# Side-chain preferences of an antibody Fv against a Kazal-like domain

The target is a Kazal-like domain-containing protein from Alphaproteobacteria, and the sequence used here may represent a single domain of it. The site covered by the antibody is made largely of loops, together with a short strand and one face of a helix.

Target sequence: MLKGLAGAAVLLLAACSSNGAGDADRVGIPTGETGGMCAGVAGVRCNNDFDYCAMPDGECRGIADAAGTCAKKPEACTRDYRPVCGCDGRTYSNACTAKAAGTSVAAEGPCGS

Starting Fv: VH: QVQLQESGPGLVKPSETLSLTCTVSGFSISKSSWHWVRQAPGKGLEWLGVIFPSGKTDYNTPFTSRLTISVDTSKNQFSLKLSSVTAADTAVYYCARTRGNAIAHWGQGTLVTVSS VL: EIVLTQSPDFQSVTPKEKVTITCRASQSVYTMLHWYQQKPDQSPKLLIKHSDTLESGIPSRFSGSGSGTDFTLTINSLEAEDAATYYCQQNFSKLLTFGQGTKLEIK

Here is the predicted structure of the unmutated complex.
Amino acid sequence: MLKGLAGAAVLLLAACSSNGAGDADRVGIPTGETGGMCAGVAGVRCNNDFDYCAMPDGECRGIADAAGTCAKKPEACTRDYRPVCGCDGRTYSNACTAKAAGTSVAAEGPCGS
Amino acid sequence: QVQLQESGPGLVKPSETLSLTCTVSGFSISKSSWHWVRQAPGKGLEWLGVIFPSGKTDYNTPFTSRLTISVDTSKNQFSLKLSSVTAADTAVYYCARTRGNAIAHWGQGTLVTVSS
Amino acid sequence: EIVLTQSPDFQSVTPKEKVTITCRASQSVYTMLHWYQQKPDQSPKLLIKHSDTLESGIPSRFSGSGSGTDFTLTINSLEAEDAATYYCQQNFSKLLTFGQGTKLEIK
Repeated sequence: MLKGLAGAAVLLLAACSSNGAGDADRVGIPTGETGGMCAGVAGVRCNNDFDYCAMPDGECRGIADAAGTCAKKPEACTRDYRPVCGCDGRTYSNACTAKAAGTSVAAEGPCGS
Repeated sequence: QVQLQESGPGLVKPSETLSLTCTVSGFSISKSSWHWVRQAPGKGLEWLGVIFPSGKTDYNTPFTSRLTISVDTSKNQFSLKLSSVTAADTAVYYCARTRGNAIAHWGQGTLVTVSS
Repeated sequence: EIVLTQSPDFQSVTPKEKVTITCRASQSVYTMLHWYQQKPDQSPKLLIKHSDTLESGIPSRFSGSGSGTDFTLTINSLEAEDAATYYCQQNFSKLLTFGQGTKLEIK
């Protein structure tokens, strides 16, 4: 395998991914599409209404302009009672129902408690 | 496009088992949760129960001893069995699908009459 | 069991009027309350989810508000096709419940 100057394949990938893309994956999914970036400095919303902006628990509170990844909303949630505060400032019966409503989890427990 | 269609006998004798099937098209039954809801003539909506992708069920309290909801993934169908029926079980029966946290898709409903 | 009580049970209304229907929950459901429309001889249809979010394809004359125990469905300029029975429904609890319904008729 010609690895040294076939490093042109690596350079081609870098060139393709670096042109004009500020915060998108270098060869990745466009921002706002499923699997692409959302939120962040640009405040990008997910394009598909079956997606939500997935962030690790608590990141929407502790990190200004934090970015997430558009992920499909859960189709089904068990009704286990472990209330959470969503990133939208609303209380849900558990983390799954928050995500099914289109929000990530900001904190354990009801909002304002 | 998700479509749900109830089927089964429209007349059931008292003390027998009411049995209905919901045929789902446009979506895989294994990837959502599915409800049965009924409406007695001239009355409001009454939730009966739900089945989840795991096979777990939650039944409304009055029906826990009489109701079975099950899935046949090979036919993309789910079903209702309600045992020991009386005239009080006469109703339009709807199958329905959760999307998000709300019941977004409903079948057309089928009237089941419990009479001798 | 969370009981949902709607008001009024019945209302006769004139086209173009603003109509308000209320739903009171016996305990807090936060914003996990949804509204459905059922026209005569038809299946229920989702209108509003999570108290105030309009379902895709529903006319903007419909709106919802409230949280906790007190919720409102509003039709800002009633049309003849809005003659129907309206139900609230909560899924905060394991046991889903519906309100008893509010029937709107056209004068």

Binder residues are labelled HC (heavy chain) or LC (light chain), and numbering is sequential along each chain rather than following an antibody convention. All structures and binding outcomes described here are computational predictions, not measurements.

In the starting design, the heavy chain meets the target loop from Glu75 to Cys77, where HC Phe27 lies against Glu75 and HC Arg97 forms a salt bridge with it. The light chain covers target Arg90 to Ser93, pairing LC Asp52 with Arg90, and also reaches target Arg79, Tyr81 and the helix. Each variant is made from, and compared with, the best design so far, called the reference.

## 1. HC F52E and HC G100H

The variant combining HC F52E in CDR-H2 with HC G100H in CDR-H3 ranks higher than the starting design. HC Gly100 only grazes target Ala100, whereas the histidine rests against target Phe50 and Lys73 and forms a main-chain hydrogen bond with the backbone of Glu75. At HC position 52, glutamate gives up the phenylalanine's packing against target Cys77 and makes only marginal contact.

Neighboring contacts change too. HC Thr98 replaces HC Pro53 against target Ala76, and HC Asn101 leaves target Thr97 to hydrogen bond with the backbone of Glu75 and Cys77. Closer pairing of CDR-H3 with this loop plausibly explains the gain, although neither edit is isolated. Both are carried forward.

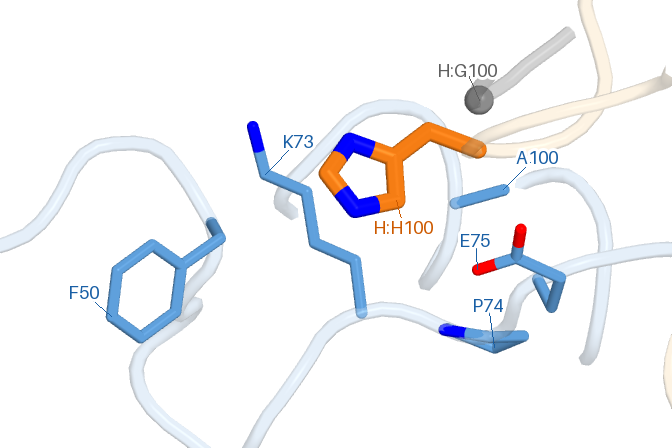
HC G100H is shown with the old side chain in gray, the new one in orange, and target Phe50, Lys73, Pro74, Glu75 and Ala100 in blue. Here and below, any dashes link polar atoms that lie close in one sampled model; the text goes by what most predictions agree on, which may be fewer bonds.

## 2. HC H100F and LC Y30N

Together, HC H100F and the CDR-L1 edit LC Y30N produce a large predicted loss. Phenylalanine removes the polar ring that lies against target Phe50 and Lys73, while asparagine removes the aromatic surface covering target Thr91. The variant cannot be placed reliably on the target, so there are no new contacts to interpret, and the loss cannot be assigned to either edit. The reference is unchanged.

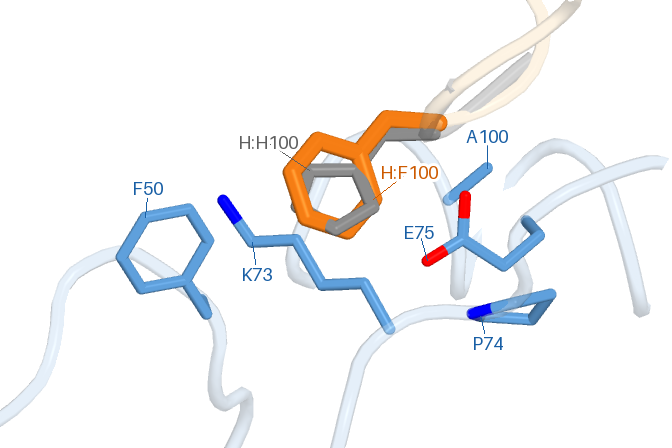
HC H100F is shown near target Phe50, Lys73 and Glu75.

## 3. LC D52S

LC D52S, in CDR-L2, is computed to be unfavorable. Serine still hydrogen bonds to target Arg90 but cannot supply the aspartate's salt bridge. Around target Arg79, HC Glu52 gains a salt bridge, the like-charged HC Lys56 draws close, and LC Lys94 loses a backbone hydrogen bond. LC Tyr30 also gains packing against target Tyr81. On balance, a neutral partner seems to serve Arg90 less well than a charged one, and the aspartate stays.

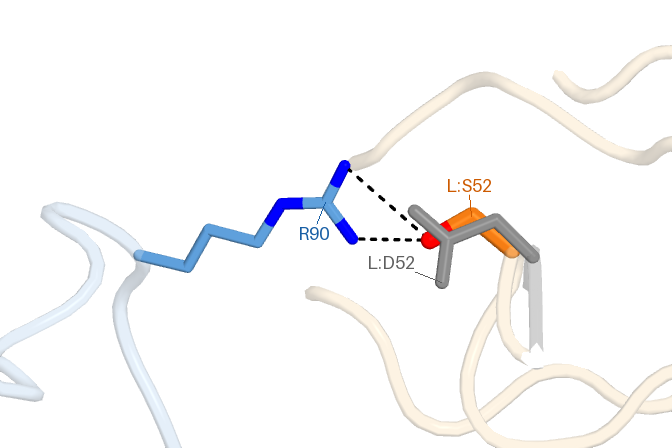
LC D52S is shown beside target Arg90.

## 4. LC F92Y

The CDR-L3 edit LC F92Y ranks far lower than the reference. Tyrosine preserves the ring's packing against target Tyr81 and Ser93 and adds a hydrogen bond to Tyr81, while HC Asn101 loses its bond to the backbone of target Cys77. The hydroxyl may be costly to accommodate, but these modest changes do not explain the size of the loss. Phenylalanine is retained.

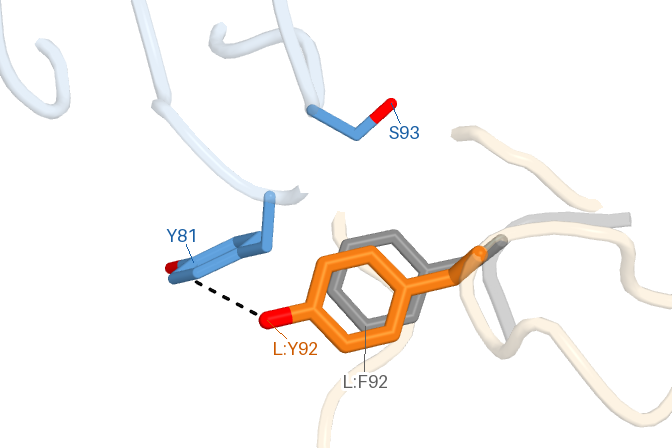
LC F92Y is shown with target Tyr81 and Ser93.

## 5. HC S33G and HC R97N

The predicted effect of HC S33G in CDR-H1 with HC R97N in CDR-H3 is strongly negative. Glycine, like serine, only brushes target Ala76. The short, neutral asparagine loses the arginine's salt bridge to target Glu75 and finds no lasting partner. New packing of HC Arg99 against target Phe50 and a further hydrogen bond from HC His100 to Glu75 do not compensate. The missing charge pair is a likely cause, though added flexibility from glycine could contribute. Neither edit is kept.

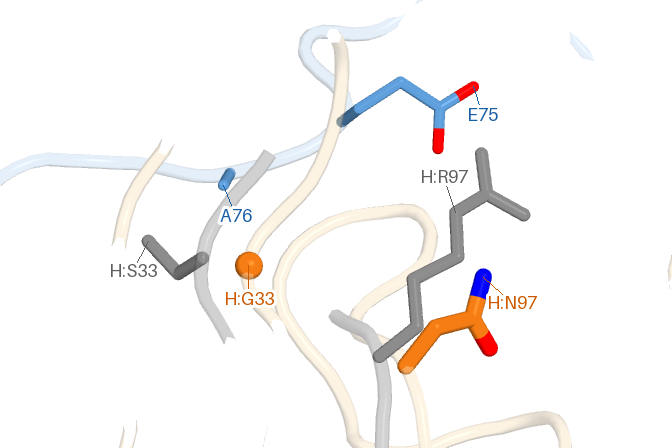
HC S33G and HC R97N are shown with target Glu75 and Ala76.

## 6. LC Y30R

LC Y30R is far inferior by the score. The tyrosine lies against target Thr91 in the reference, and with arginine no dependable binding arrangement emerges. A flexible, charged side chain is presumably a poor substitute for a flat ring on this strand, perhaps more so with target Arg90 adjacent. Tyrosine remains in place.

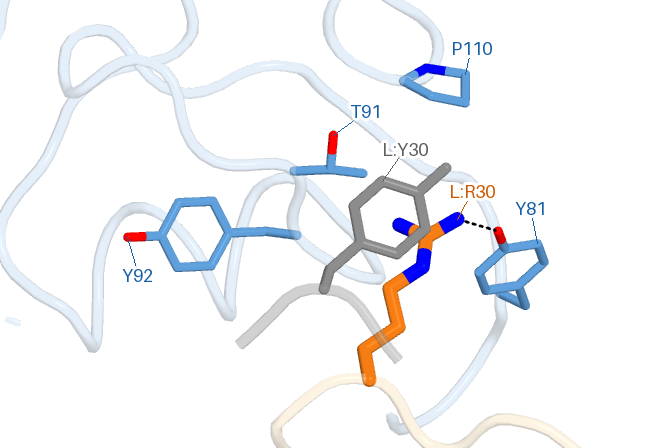
LC Y30R is shown among target Tyr81, Thr91, Tyr92 and Pro110.

## 7. HC V50W

A predicted loss follows from HC V50W in CDR-H2. Valine scarcely reaches target Arg79, whereas tryptophan packs against it, but the salt bridge between HC Asp58 and that arginine disappears. The bulky ring appears to gain surface contact at the expense of a more useful charge pair, and the edit is not adopted.

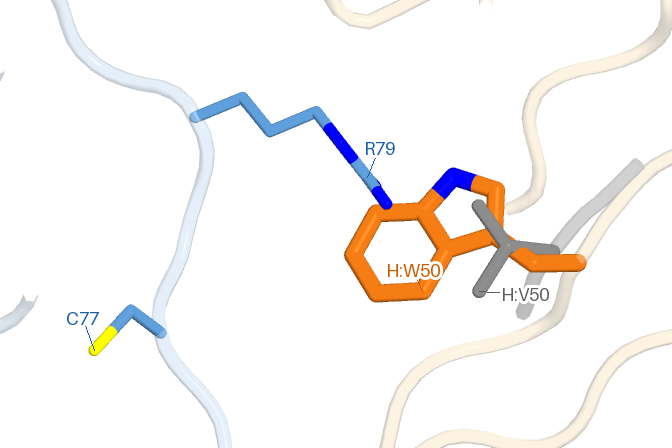
HC V50W is shown with target Cys77 and Arg79.

## 8. LC L96D

LC L96D, in CDR-L3, is computed to be favorable. Leucine makes only glancing contact with target Arg79, while aspartate forms a salt bridge with it. HC Asp58 again loses its own bridge, but here another carboxylate takes over, which suggests that LC position 96 is the better place from which to balance this charge. The variant becomes the reference.

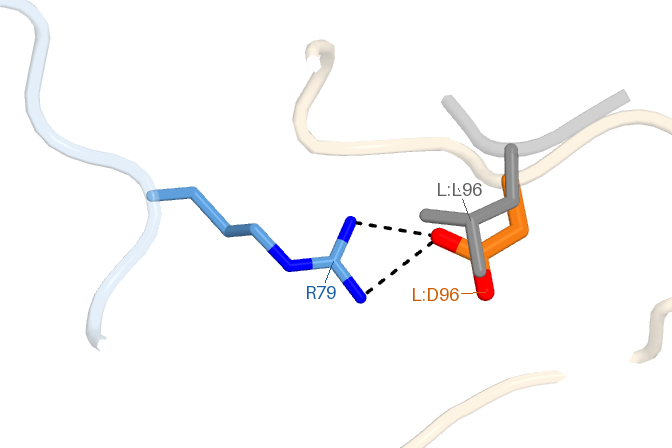
LC L96D is shown beside target Arg79.

## 9. HC H100Y and LC Y30H

With HC H100Y and LC Y30H, the design ranks far lower. HC Tyr100 keeps the packing against target Phe50 and Lys73 and the main-chain bond to Glu75. LC His30 still covers target Thr91 but lacks the hydrogen bond that LC Tyr30 makes to target Tyr81 in the current reference. HC Arg99 also loses contact with Glu75. So much is preserved that the contacts leave the size of the loss unexplained. Both edits are discarded.

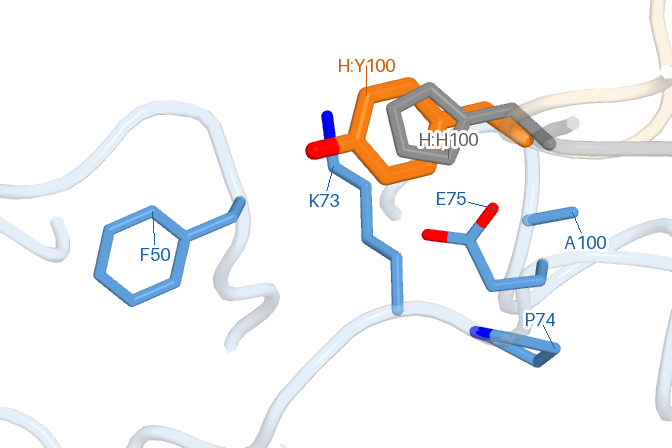
HC H100Y is shown with target Phe50, Lys73 and Glu75.

## 10. HC H100N and LC Y30H

The pairing of HC H100N with LC Y30H is inferior by the score. Asparagine retains the contact with target Lys73 and the backbone bond to Glu75 but no longer packs against Phe50. LC His30 again lacks the bond to target Tyr81, while HC Ser32 gains one to Glu75. Since the previous variant shares the LC edit and fares worse, asparagine seems better tolerated than tyrosine at HC position 100 in this background, possibly because it is smaller. The reference stands.

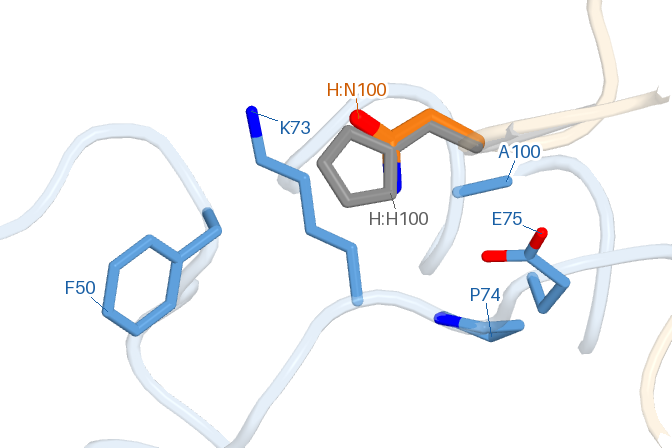
HC H100N is shown alongside target Phe50, Lys73 and Glu75.

## 11. HC H100V

On its own, HC H100V has a negative predicted effect. Valine only skims target Lys73, Ala100 and Ala101, losing the histidine's packing and its backbone bond to Glu75. HC Thr98, Arg99 and Asn101 also lose contacts with the same target loop, and new CDR-H2 contacts with target Ala76 and Arg79 do not make up the difference. This single edit supports a role for histidine in seating CDR-H3 along the loop, and histidine is retained.

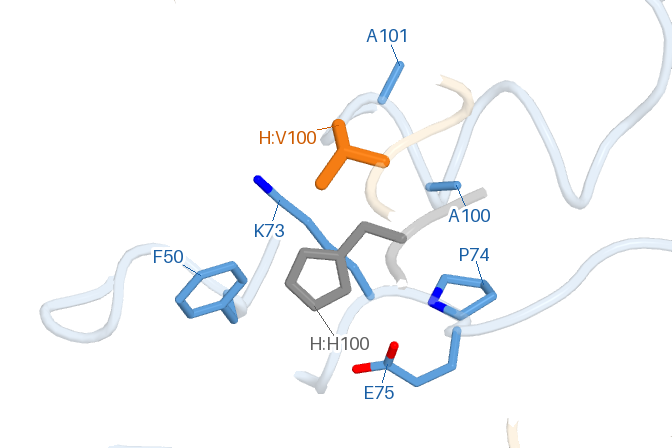
HC H100V is shown with target Phe50, Lys73, Glu75, Ala100 and Ala101.

## 12. LC S51A

LC S51A, in CDR-L2, leaves the ranking essentially unchanged. Neither serine nor alanine makes a persistent contact with the target, so the hydroxyl appears dispensable. The reference keeps serine.

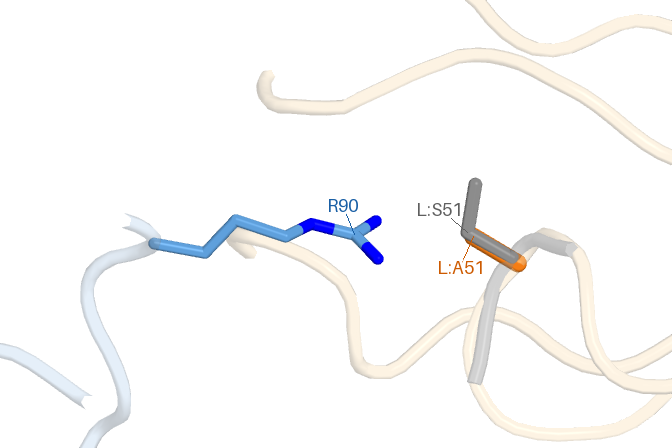
LC S51A is shown near target Arg90.

## 13. LC M32S

The predicted effect of LC M32S, in CDR-L1, is roughly neutral. Methionine lies against Thr97 on the target helix, and the shorter serine has no stable contact. That packing apparently contributes little in this reference. The edit is not carried forward.

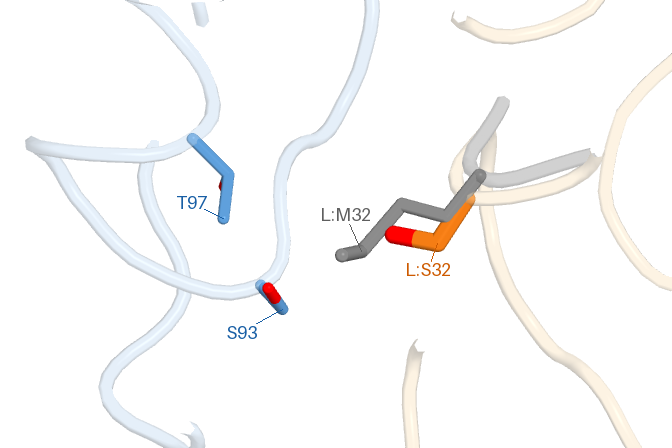
LC M32S is shown with target Ser93 and Thr97.

## 14. HC S33I and LC T31L

HC S33I combined with the CDR-L1 edit LC T31L is computed to be strongly unfavorable. Both side chains gain contact: isoleucine packs against target Ala76, which serine only brushes, and leucine reaches target Tyr92 as well as the threonine's partner, Arg90. However, LC His50 loses its hydrogen bond to the backbone of target Ala100, HC Arg99 leaves target Glu75, and LC Lys49 approaches the like-charged target Lys73. Added bulk at one or both positions may shift the Fv into a poorer fit. Neither edit is kept.

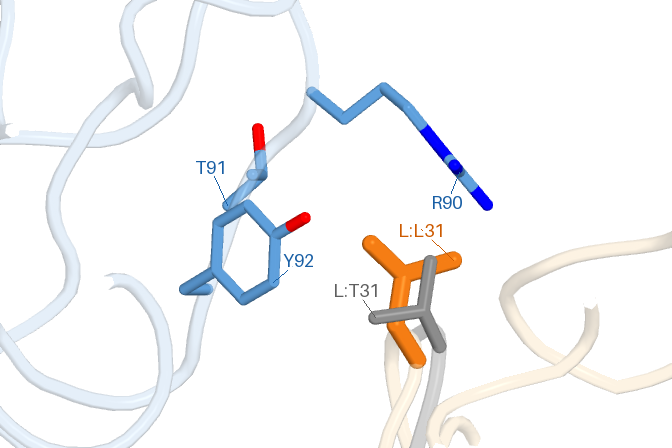
LC T31L is shown with target Arg90, Thr91 and Tyr92.

## 15. HC A102L

HC A102L, in CDR-H3, yields a predicted gain. Neither alanine nor leucine contacts the target consistently, so the effect is probably indirect, perhaps through packing within the Fv. HC Val50 now lies against target Arg79, and LC Met32 extends to target Tyr92 and Ser93. Meanwhile, HC Arg99 leaves target Glu75, and the hydrogen bonds from LC Tyr30 to target Tyr81 and from LC His50 to target Ala100 are lost. This exchange does not clearly explain the gain. The edit joins the reference.

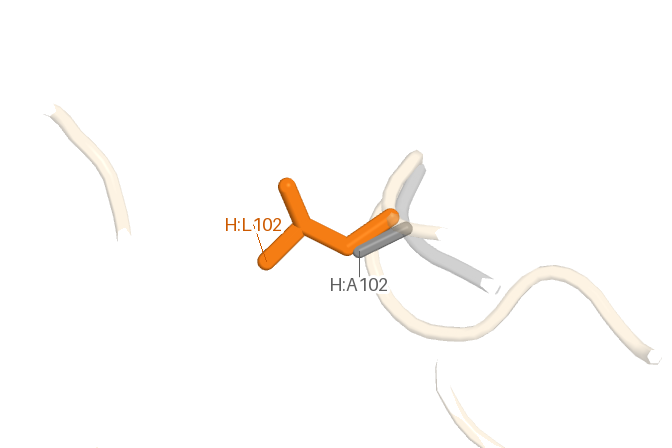
HC A102L is shown with no target residue near enough to be drawn.

## 16. LC F92L and LC D96R

The variant carrying LC F92L and LC D96R ranks far lower. Leucine removes the ring that rests against target Tyr81 and Ser93, and arginine reverses the charge facing target Arg79. Repulsion and lost aromatic packing are both plausible causes, but the modelled placement is too uncertain to examine either. The reference is retained.

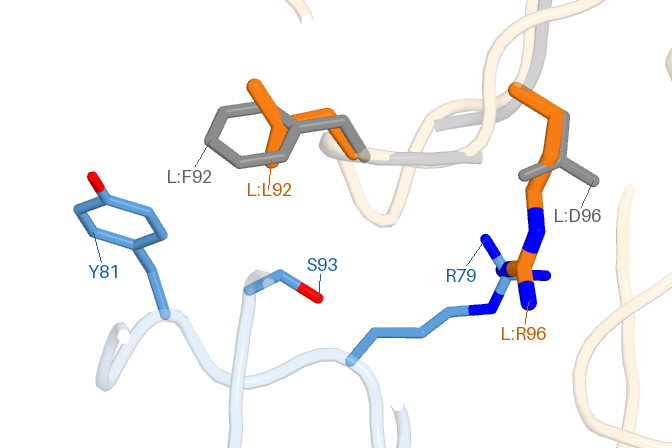
LC F92L and LC D96R are shown with target Arg79, Tyr81 and Ser93, with the variant superimposed on the reference pose.

## The final design and the preferences of the site

The best design overall is variant 15, which carries HC F52E, HC G100H, HC A102L and LC L96D. It ranks far higher than the starting design, and its interface is predicted with confidence.

Final Fv: VH: QVQLQESGPGLVKPSETLSLTCTVSGFSISKSSWHWVRQAPGKGLEWLGVIEPSGKTDYNTPFTSRLTISVDTSKNQFSLKLSSVTAADTAVYYCARTRHNLIAHWGQGTLVTVSS VL: EIVLTQSPDFQSVTPKEKVTITCRASQSVYTMLHWYQQKPDQSPKLLIKHSDTLESGIPSRFSGSGSGTDFTLTINSLEAEDAATYYCQQNFSKLDTFGQGTKLEIK

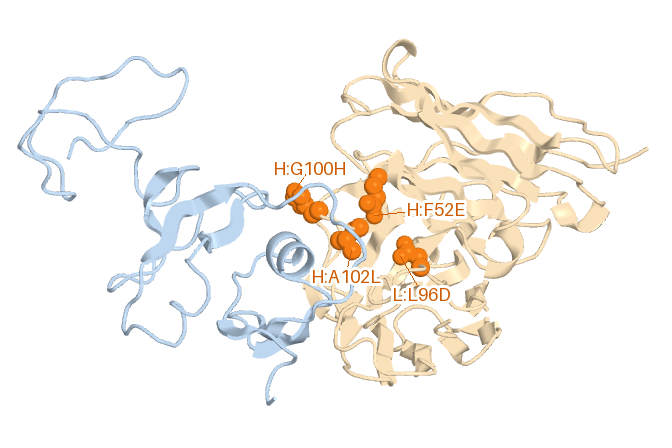
The final complex is shown with the target in pale blue, the binder in pale orange, and side chains that differ from the start as orange spheres.

The predictions favor complementary charges across the site: HC Arg97 for target Glu75, LC Asp52 for target Arg90, and LC Asp96 for target Arg79. They also favor a CDR-H3 that pairs with the target backbone at Glu75 and Cys77 through HC His100 and Asn101, with the compact, polar histidine ring against target Phe50 and Lys73. On the light chain, the preferred rings are tyrosine at position 30, over target Thr91, and phenylalanine at position 92, against target Tyr81 and Ser93. Leucine is favored over alanine at HC position 102 despite having no steady target contact, while LC positions 51 and 32 tolerate the small residues tried.

The predictions disfavor removing or reversing the paired charges, placing arginine at LC position 30, and adding a hydroxyl to LC Phe92. They also weigh against tryptophan at HC position 50 and against enlarging HC position 33 and LC position 31 together, where extra packing comes with the loss of existing polar contacts.